# A nanobody against UPF0146 protein DRN47_06300

Target, UPF0146 protein DRN47_06300: MTNSSFYKELALFIFQNFRNAKKIIELGVGFSPQTAIKLRQLLPRIEIIVVDKNPEALKGLDSYGLKAVQDDLFNPKLEIYRSTDLLYSIHPPLELIEPMKNLAERVKALLLIKPLSEDAYFYGFYKWKQVKLSPCTLYLWRNE

Starting nanobody, numbered sequentially along the chain: EVQLVESGGGLVQAGGSLRLSCVASGIILSDSVNAWYRQPPGNERDWVATIYDDATLYADSVKGRFTVSRDNAKNTLYLQMNSLEPEDTATYYCWDFLEDIWGQGTLVTVSS

Computed backbone of the complex, before any changes:
Amino acid sequence: MTNSSFYKELALFIFQNFRNAKKIIELGVGFSPQTAIKLRQLLPRIEIIVVDKNPEALKGLDSYGLKAVQDDLFNPKLEIYRSTDLLYSIHPPLELIEPMKNLAERVKALLLIKPLSEDAYFYGFYKWKQVKLSPCTLYLWRNE
Amino acid sequence: EVQLVESGGGLVQAGGSLRLSCVASGIILSDSVNAWYRQPPGNERDWVATIYDDATLYADSVKGRFTVSRDNAKNTLYLQMNSLEPEDTATYYCWDFLEDIWGQGTLVTVSS
């Protein structure tokens, strides 16, 4: 279960660990852009992109200084993701986790996922690094 | 009650210096990320500088001229502004990340 403080804590974690990044992308932002919005406040100098296939989820997000881009992660337009330091996703659909991993590998980006609790068991995250952000566990995929 | 109060603004000639202060009450600044923003007349609010623990970040337009710092004992955020230019004329605001609050602002006017 994700409470309202989680988005703030994730934004702070990303800031602390990626403050020198030039480009960060949230995959599958949905209707919960709170982490990206707070991260924009913390990192005003970098490019922050939010991606979703549903254009309704993207409405108005540019007013927060975010670049909102429509894309289908089953068939991603790689140009969007080139030179990205960090890709992250909050509660992605289970079937998108492997496509997201493949995308991260192709563009040599780090990938950080907060899964739904049940999906962590089903996907397993074999060879992923676990990252504690109490009370939650995040999973980090490092290329190679 | 959580509050940020800026002070130290005023009229200064180009090339001069000012030090802005932001006193916090109801929160502990050192537990958070703090920043200075500025709003030039008729323009949107622009980021100036950020401080967290031992790290500082600056907008390119002020790097080398402005210094952000904190005095944890006084729970106060500072902005030392040197080599001021007319383009630095703005209302300066302090901001706290954890509470997501802003001060009321202090006006800085740099005359040529």
């Amino acid at each position: 279960m994700t409470n309202s403080s989680f988005y703030k804590e994730l934004a702070l974690f990303i800031f602390q660990n990626f403050r020198n990044a030039k480009k960060i992308i949230e995959l599958g932002v949905g209707f919960s852009p709170q982490t990206a919005i707070k991260l924009r406040q913390l990192l005003p100098r970098i490019e922050i992109i939010v991606v979703d296939k549903n254009p309704e989820a993207l409405k108005g997000l540019d007013s927060y200084g975010l670049k909102a881009v429509q894309d289908d992660l089953f068939n991603p337009k790689l140009e969007i993701y080139r030179s990205t330091d960090l890709l992250y996703s909050i509660h992605p659909p289970l079937e998108l986790i492997e496509p997201m991993k493949n995308l991260a590998e192709r563009v040599k980006a780090l990938l950080l996922i907060k899964p739904l609790s049940e999906d962590a068991y089903f996907y397993g995250f074999y060879k992923w690094k676990q990252v504690k952000l109490s009370p939650c566990t995040l999973y980090l995929w490092r290329n190679e | 009650e959580v509050q940020l109060v800026e002070s130290g603004g005023g009229l200064v000639q180009a090339g001069g210096s000012l030090r802005l202060s932001c006193v916090a009450s109801g929160i502990i600044l050192s537990d958070s990320v703090n920043a200075w923003y500025r709003q030039p007349p008729g323009n949107e609010r622009d980021w100036v500088a950020t401080i967290y623990d031992d790290a500082t970040l600056y907008a390119d337009s002020v790097k080398g001229r402005f210094t952000v710092s904190r005095d944890n004992a006084k729970n106060t955020l500072y902005l030392q502004m040197n080599s001021l230019e007319p383009e630095d004329t703005a209302t300066y605001y302090c901001w706290d990340f954890l509470e997501d609050i802003w001060g009321q602002g202090t006006l800085v006017t740099v005359s040529s």

Every structure and binding effect described here was predicted by computation, not measured.

## CDR3 and the target's lysines

Round 1 made A55S and D100E in the binder, and the pair was computed to be favorable. D100 had hydrogen-bonded to target Q41, whereas the longer E100 lay against target K8 and formed salt bridges with K8 and K38. Binder position 55 only grazed target R19 before and after, and binder Y58 lost a backbone hydrogen bond to target R45. The salt bridges were the likelier source of the gain, though neither mutation was tested alone. Both entered the parent sequence, the running best on which each round was built and judged.

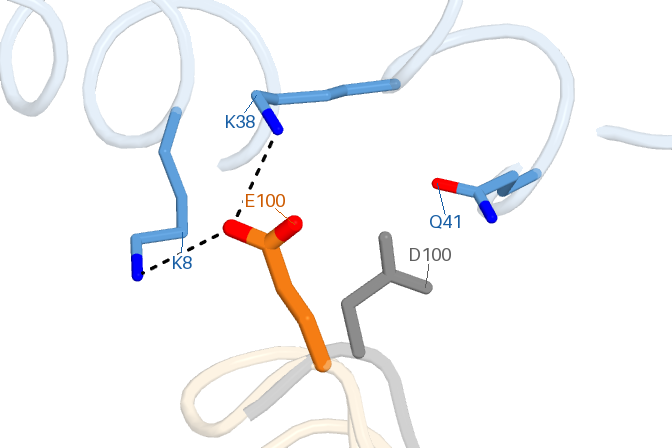
D100E with target K8, K38 and Q41, showing the old side chain in gray, the new one in orange and target residues in blue. Dashes in these pictures mark polar contacts in a single prediction; the text goes by what most predictions agree on, which may be fewer bonds.

## The surface around target F15

Round 2 combined V33I with E100Q and was computed to be strongly unfavorable. Binder V33 had rested against target F15 and L42, but the variant could not be placed reliably on the target. Crowding at position 33 or loss of the charge that paired with the lysines could have been responsible.

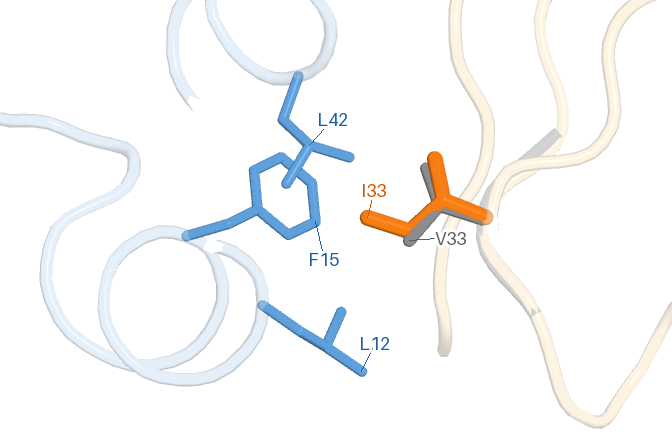
V33I laid onto the parent sequence's pose, with target L12, F15 and L42.

Y52I, in round 3, was also computed to be very unfavorable. Binder Y52 had covered target F15, Q16 and R19 and hydrogen-bonded to Q16. Isoleucine has neither a broad ring nor a hydroxyl, which may explain why no dependable binding mode emerged.

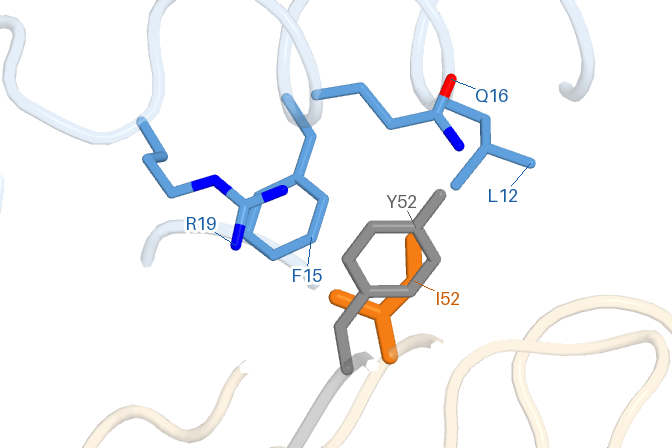
Y52I with target L12, F15, Q16 and R19.

Round 4 paired V33F with Y58E, and the computed effect was highly unfavorable. The complex became uncertain. Since binder Y58 had no lasting target contact in the parent sequence, an oversized ring beside target F15 and L42 was a plausible cause, although the new charge at 58 could have contributed.

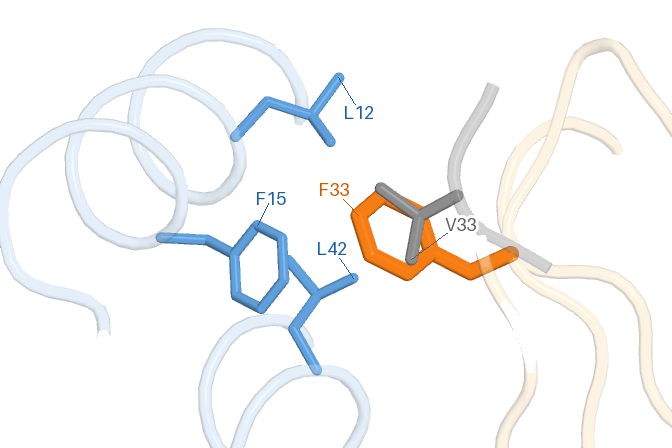
V33F with target L12, F15 and L42.

## The target loop at R45

Round 5 introduced A59D, which was computed to be strongly favorable. The alanine had made no persistent contact, while the aspartate formed a salt bridge with target R45. That arginine also gave up its salt bridge to binder D60, gaining one to binder D46 and a backbone hydrogen bond with binder W47. One added carboxylate thus appeared to reorganize a whole polar network. D59 joined the parent sequence.

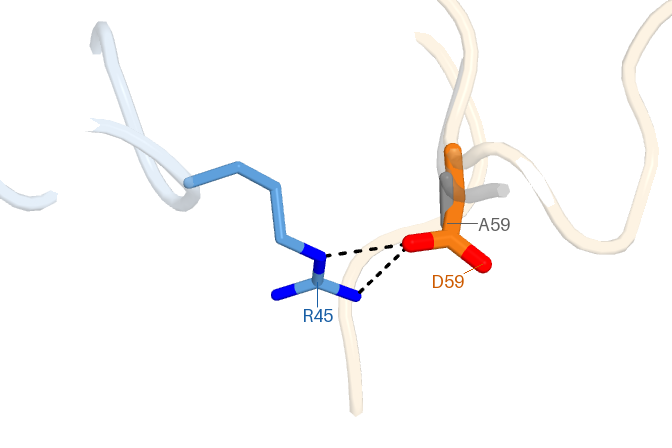
A59D with target R45.

## The target's helical face and neighboring loops

In round 6, L57M and F97Y together were computed to be favorable. Binder M57 leaned on target F15, as the leucine had. Y97 preserved the ring's contacts with target K8, K38 and L42, and added packing against L12 and a hydrogen bond to the K8 backbone. Binder Y52 also picked up contact with target R19. The new hydroxyl offered a reasonable explanation, but its effect was not separated from that of M57. Both mutations were carried forward.

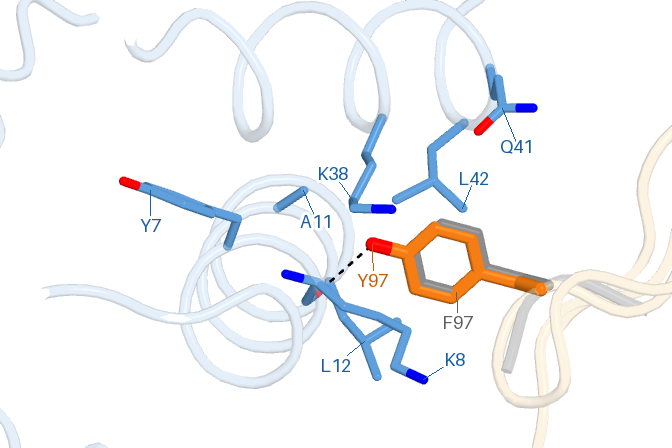
F97Y with target Y7, K8, A11, L12, K38, Q41 and L42.

Round 7 tested V33T alone, and it was computed to be sharply unfavorable. No reliable placement remained. Threonine is nearly the shape of valine, with a hydroxyl replacing a methyl, so the result suggested that the spot beside target F15 and L42 needed a nonpolar group as well as a good fit.

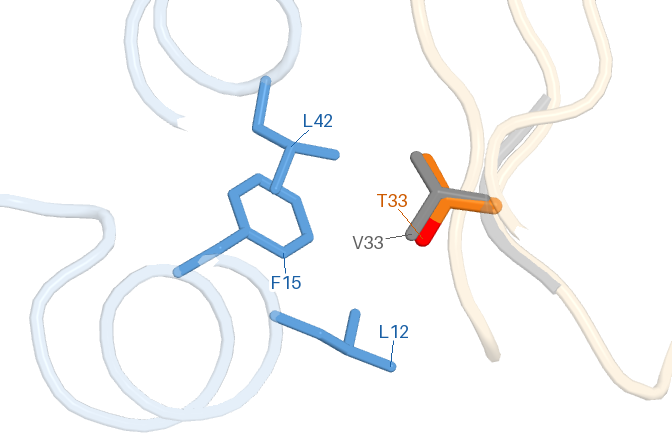
V33T laid onto the parent sequence's pose, with target L12, F15 and L42.

D59S followed in round 8 and was computed to be strongly unfavorable. Target R45 lost its salt bridges to binder positions 59 and 46 and its backbone hydrogen bond with W47. It returned to binder Y58 and D60, close to the like charge of binder K63. A neutral hydroxyl apparently could not stand in for the carboxylate.

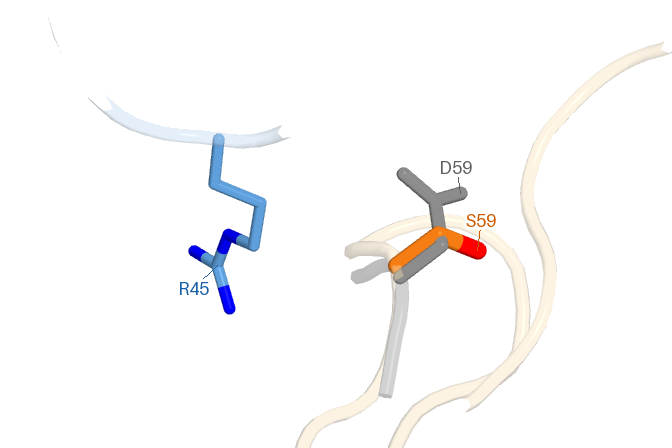
D59S with target R45.

Round 9 brought S55D and Y97L, a combination computed to be very unfavorable. Binder D55 gained packing and a salt bridge with target R19. L97, however, kept only target K38 and L42, losing K8, L12 and the backbone hydrogen bond. Binder V33 also slipped off target F15, and binder E100 no longer lay against target K8. These losses seemed to outweigh the new ion pair.

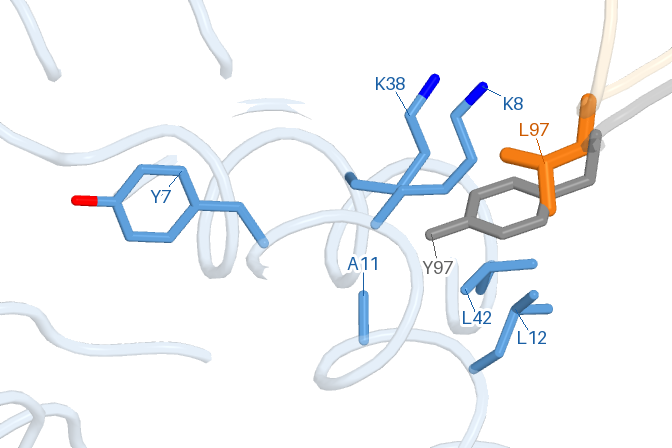
Y97L with target Y7, K8, A11, L12, K38 and L42.

## The binder's aromatic residues and their surroundings

For W95Y, in round 10, the computed effect was highly unfavorable. Binder W95 had pressed against target Q41, and the tyrosine replaced that packing with a hydrogen bond to the same residue. The broad indole surface was probably worth more than a polar bond that must compete with water.

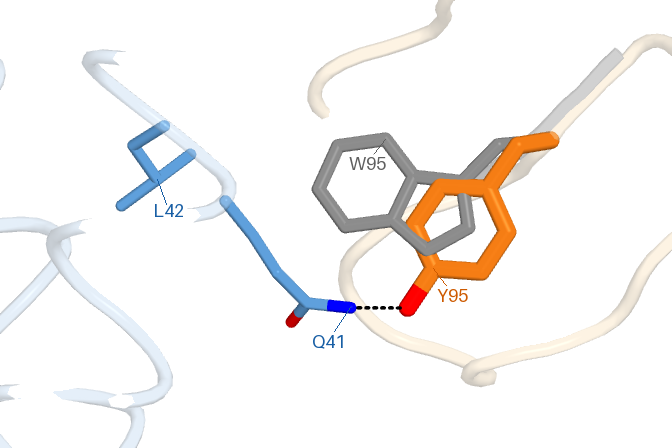
W95Y with target Q41 and L42.

Round 11 made Y52K and L98Q, which were computed to be strongly unfavorable. Binder K52 still touched target F15 but lost Q16 and R19, and binder Y97 lost target L12. Q98 retained the backbone hydrogen bond with target K8. This pointed toward position 52, where a flexible cation seemed a poor replacement for a ring beside an arginine, without clearing L98Q.

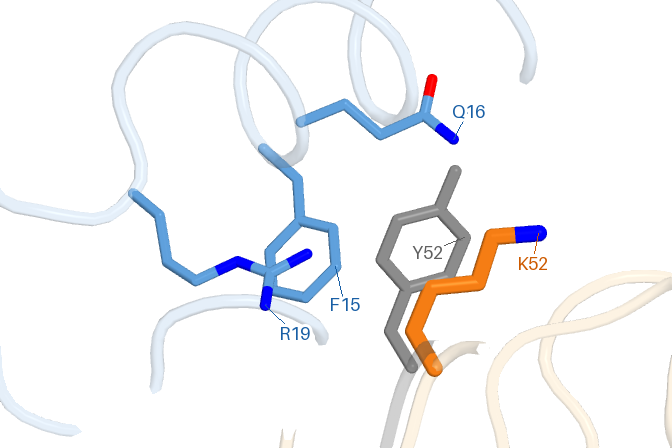
Y52K with target F15, Q16 and R19.

Y97M, the sole mutation of round 12, was computed to be very unfavorable. Methionine reached the same target residues, K8, L12, K38 and L42, while binder W95 gained packing against target L42 and binder E100 against target K38. The aromatic ring and the hydrogen bond to the K8 backbone were gone, however, and a flexible chain apparently could not make up for them.

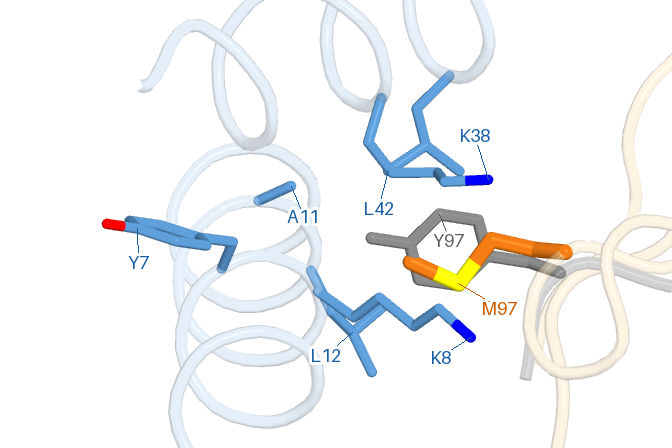
Y97M with target Y7, K8, A11, L12, K38 and L42.

Round 13 joined V33D to W95Q and was computed to be heavily unfavorable. The binder had no trustworthy position on the target. Both mutations put polar groups where nonpolar surface had met target F15, L42 and Q41, so either might have sufficed.

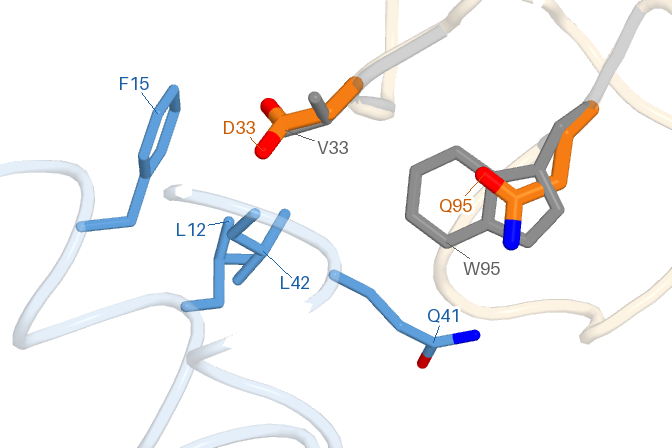
V33D and W95Q laid onto the parent sequence's pose, with target L12, F15, Q41 and L42.

In round 14, D59A with Y97W was computed to be strongly unfavorable. Binder W97 kept the tyrosine's packing partners, added target Q41, and traded the K8 hydrogen bond for bonds to Q41 and the K38 backbone. Meanwhile target R45 lost its bonds to binder positions 59, 46 and 47 and paired again with D60. That resembled round 8 and could have explained the result, leaving the effect of tryptophan itself unresolved.

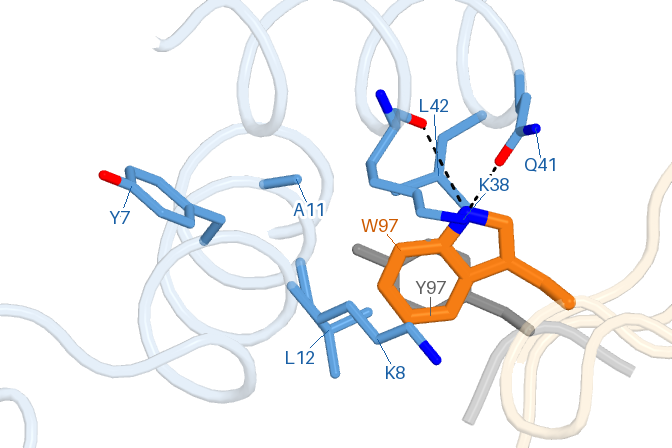
Y97W with target Y7, K8, A11, L12, K38, Q41 and L42.

Y52W and Y97T came together in round 15, with a very unfavorable computed effect. Two tyrosines that had each supplied packing and a hydrogen bond were replaced at once. The modelled complex was too uncertain to show which mattered more.

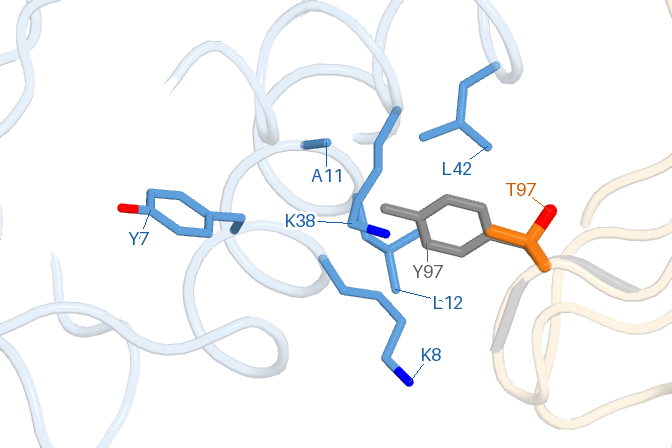
Y97T laid onto the parent sequence's pose, with target Y7, K8, A11, L12, K38 and L42.

Round 16 tried Y97D, which was computed to be sharply unfavorable. No convincing binding mode was found, despite the nearby positive charges of target K8 and K38. The tyrosine had presumably used the lysines' hydrocarbon stems, along with target L12 and L42, as a nonpolar surface ill suited to a short carboxylate.

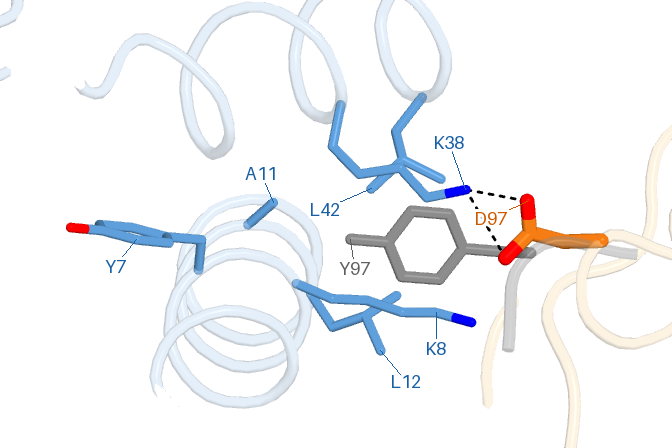
Y97D with target Y7, K8, A11, L12, K38 and L42.

## The whole interface

The best design was the parent sequence established in round 6, carrying A55S, L57M, A59D, F97Y and D100E. Together these were computed to be strongly favorable relative to the start, and the interface was predicted with confidence.

Final nanobody: EVQLVESGGGLVQAGGSLRLSCVASGIILSDSVNAWYRQPPGNERDWVATIYDDSTMYDDSVKGRFTVSRDNAKNTLYLQMNSLEPEDTATYYCWDYLEEIWGQGTLVTVSS

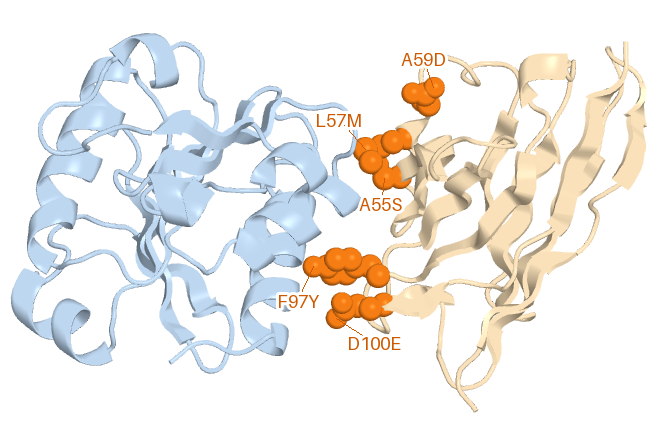
The final complex, with the target in pale blue, the binder in pale orange and side chains that differ from the start as orange spheres.

The predictions favored a binder with a small nonpolar valine at 33 against target F15 and L42, supported by three aromatic residues. Tyrosine at 52 spanned target F15, Q16 and R19, and tryptophan at 95 covered Q41. Tyrosine at 97 lay among target K8, L12, K38 and L42 while bonding to the K8 backbone. They also favored acidic side chains facing the target's positive charges: most clearly aspartate at 59 for R45, and probably glutamate at 100 for K8 and K38. The separate contributions of binder S55 and M57 remained unknown.

The predictions argued against polarity, and probably extra bulk, at binder position 33, against nonaromatic residues at 52 or 97, against a smaller ring at 95, and against removing the charge at 59. An added salt bridge or hydrogen bond did not rescue variants that gave up this packing.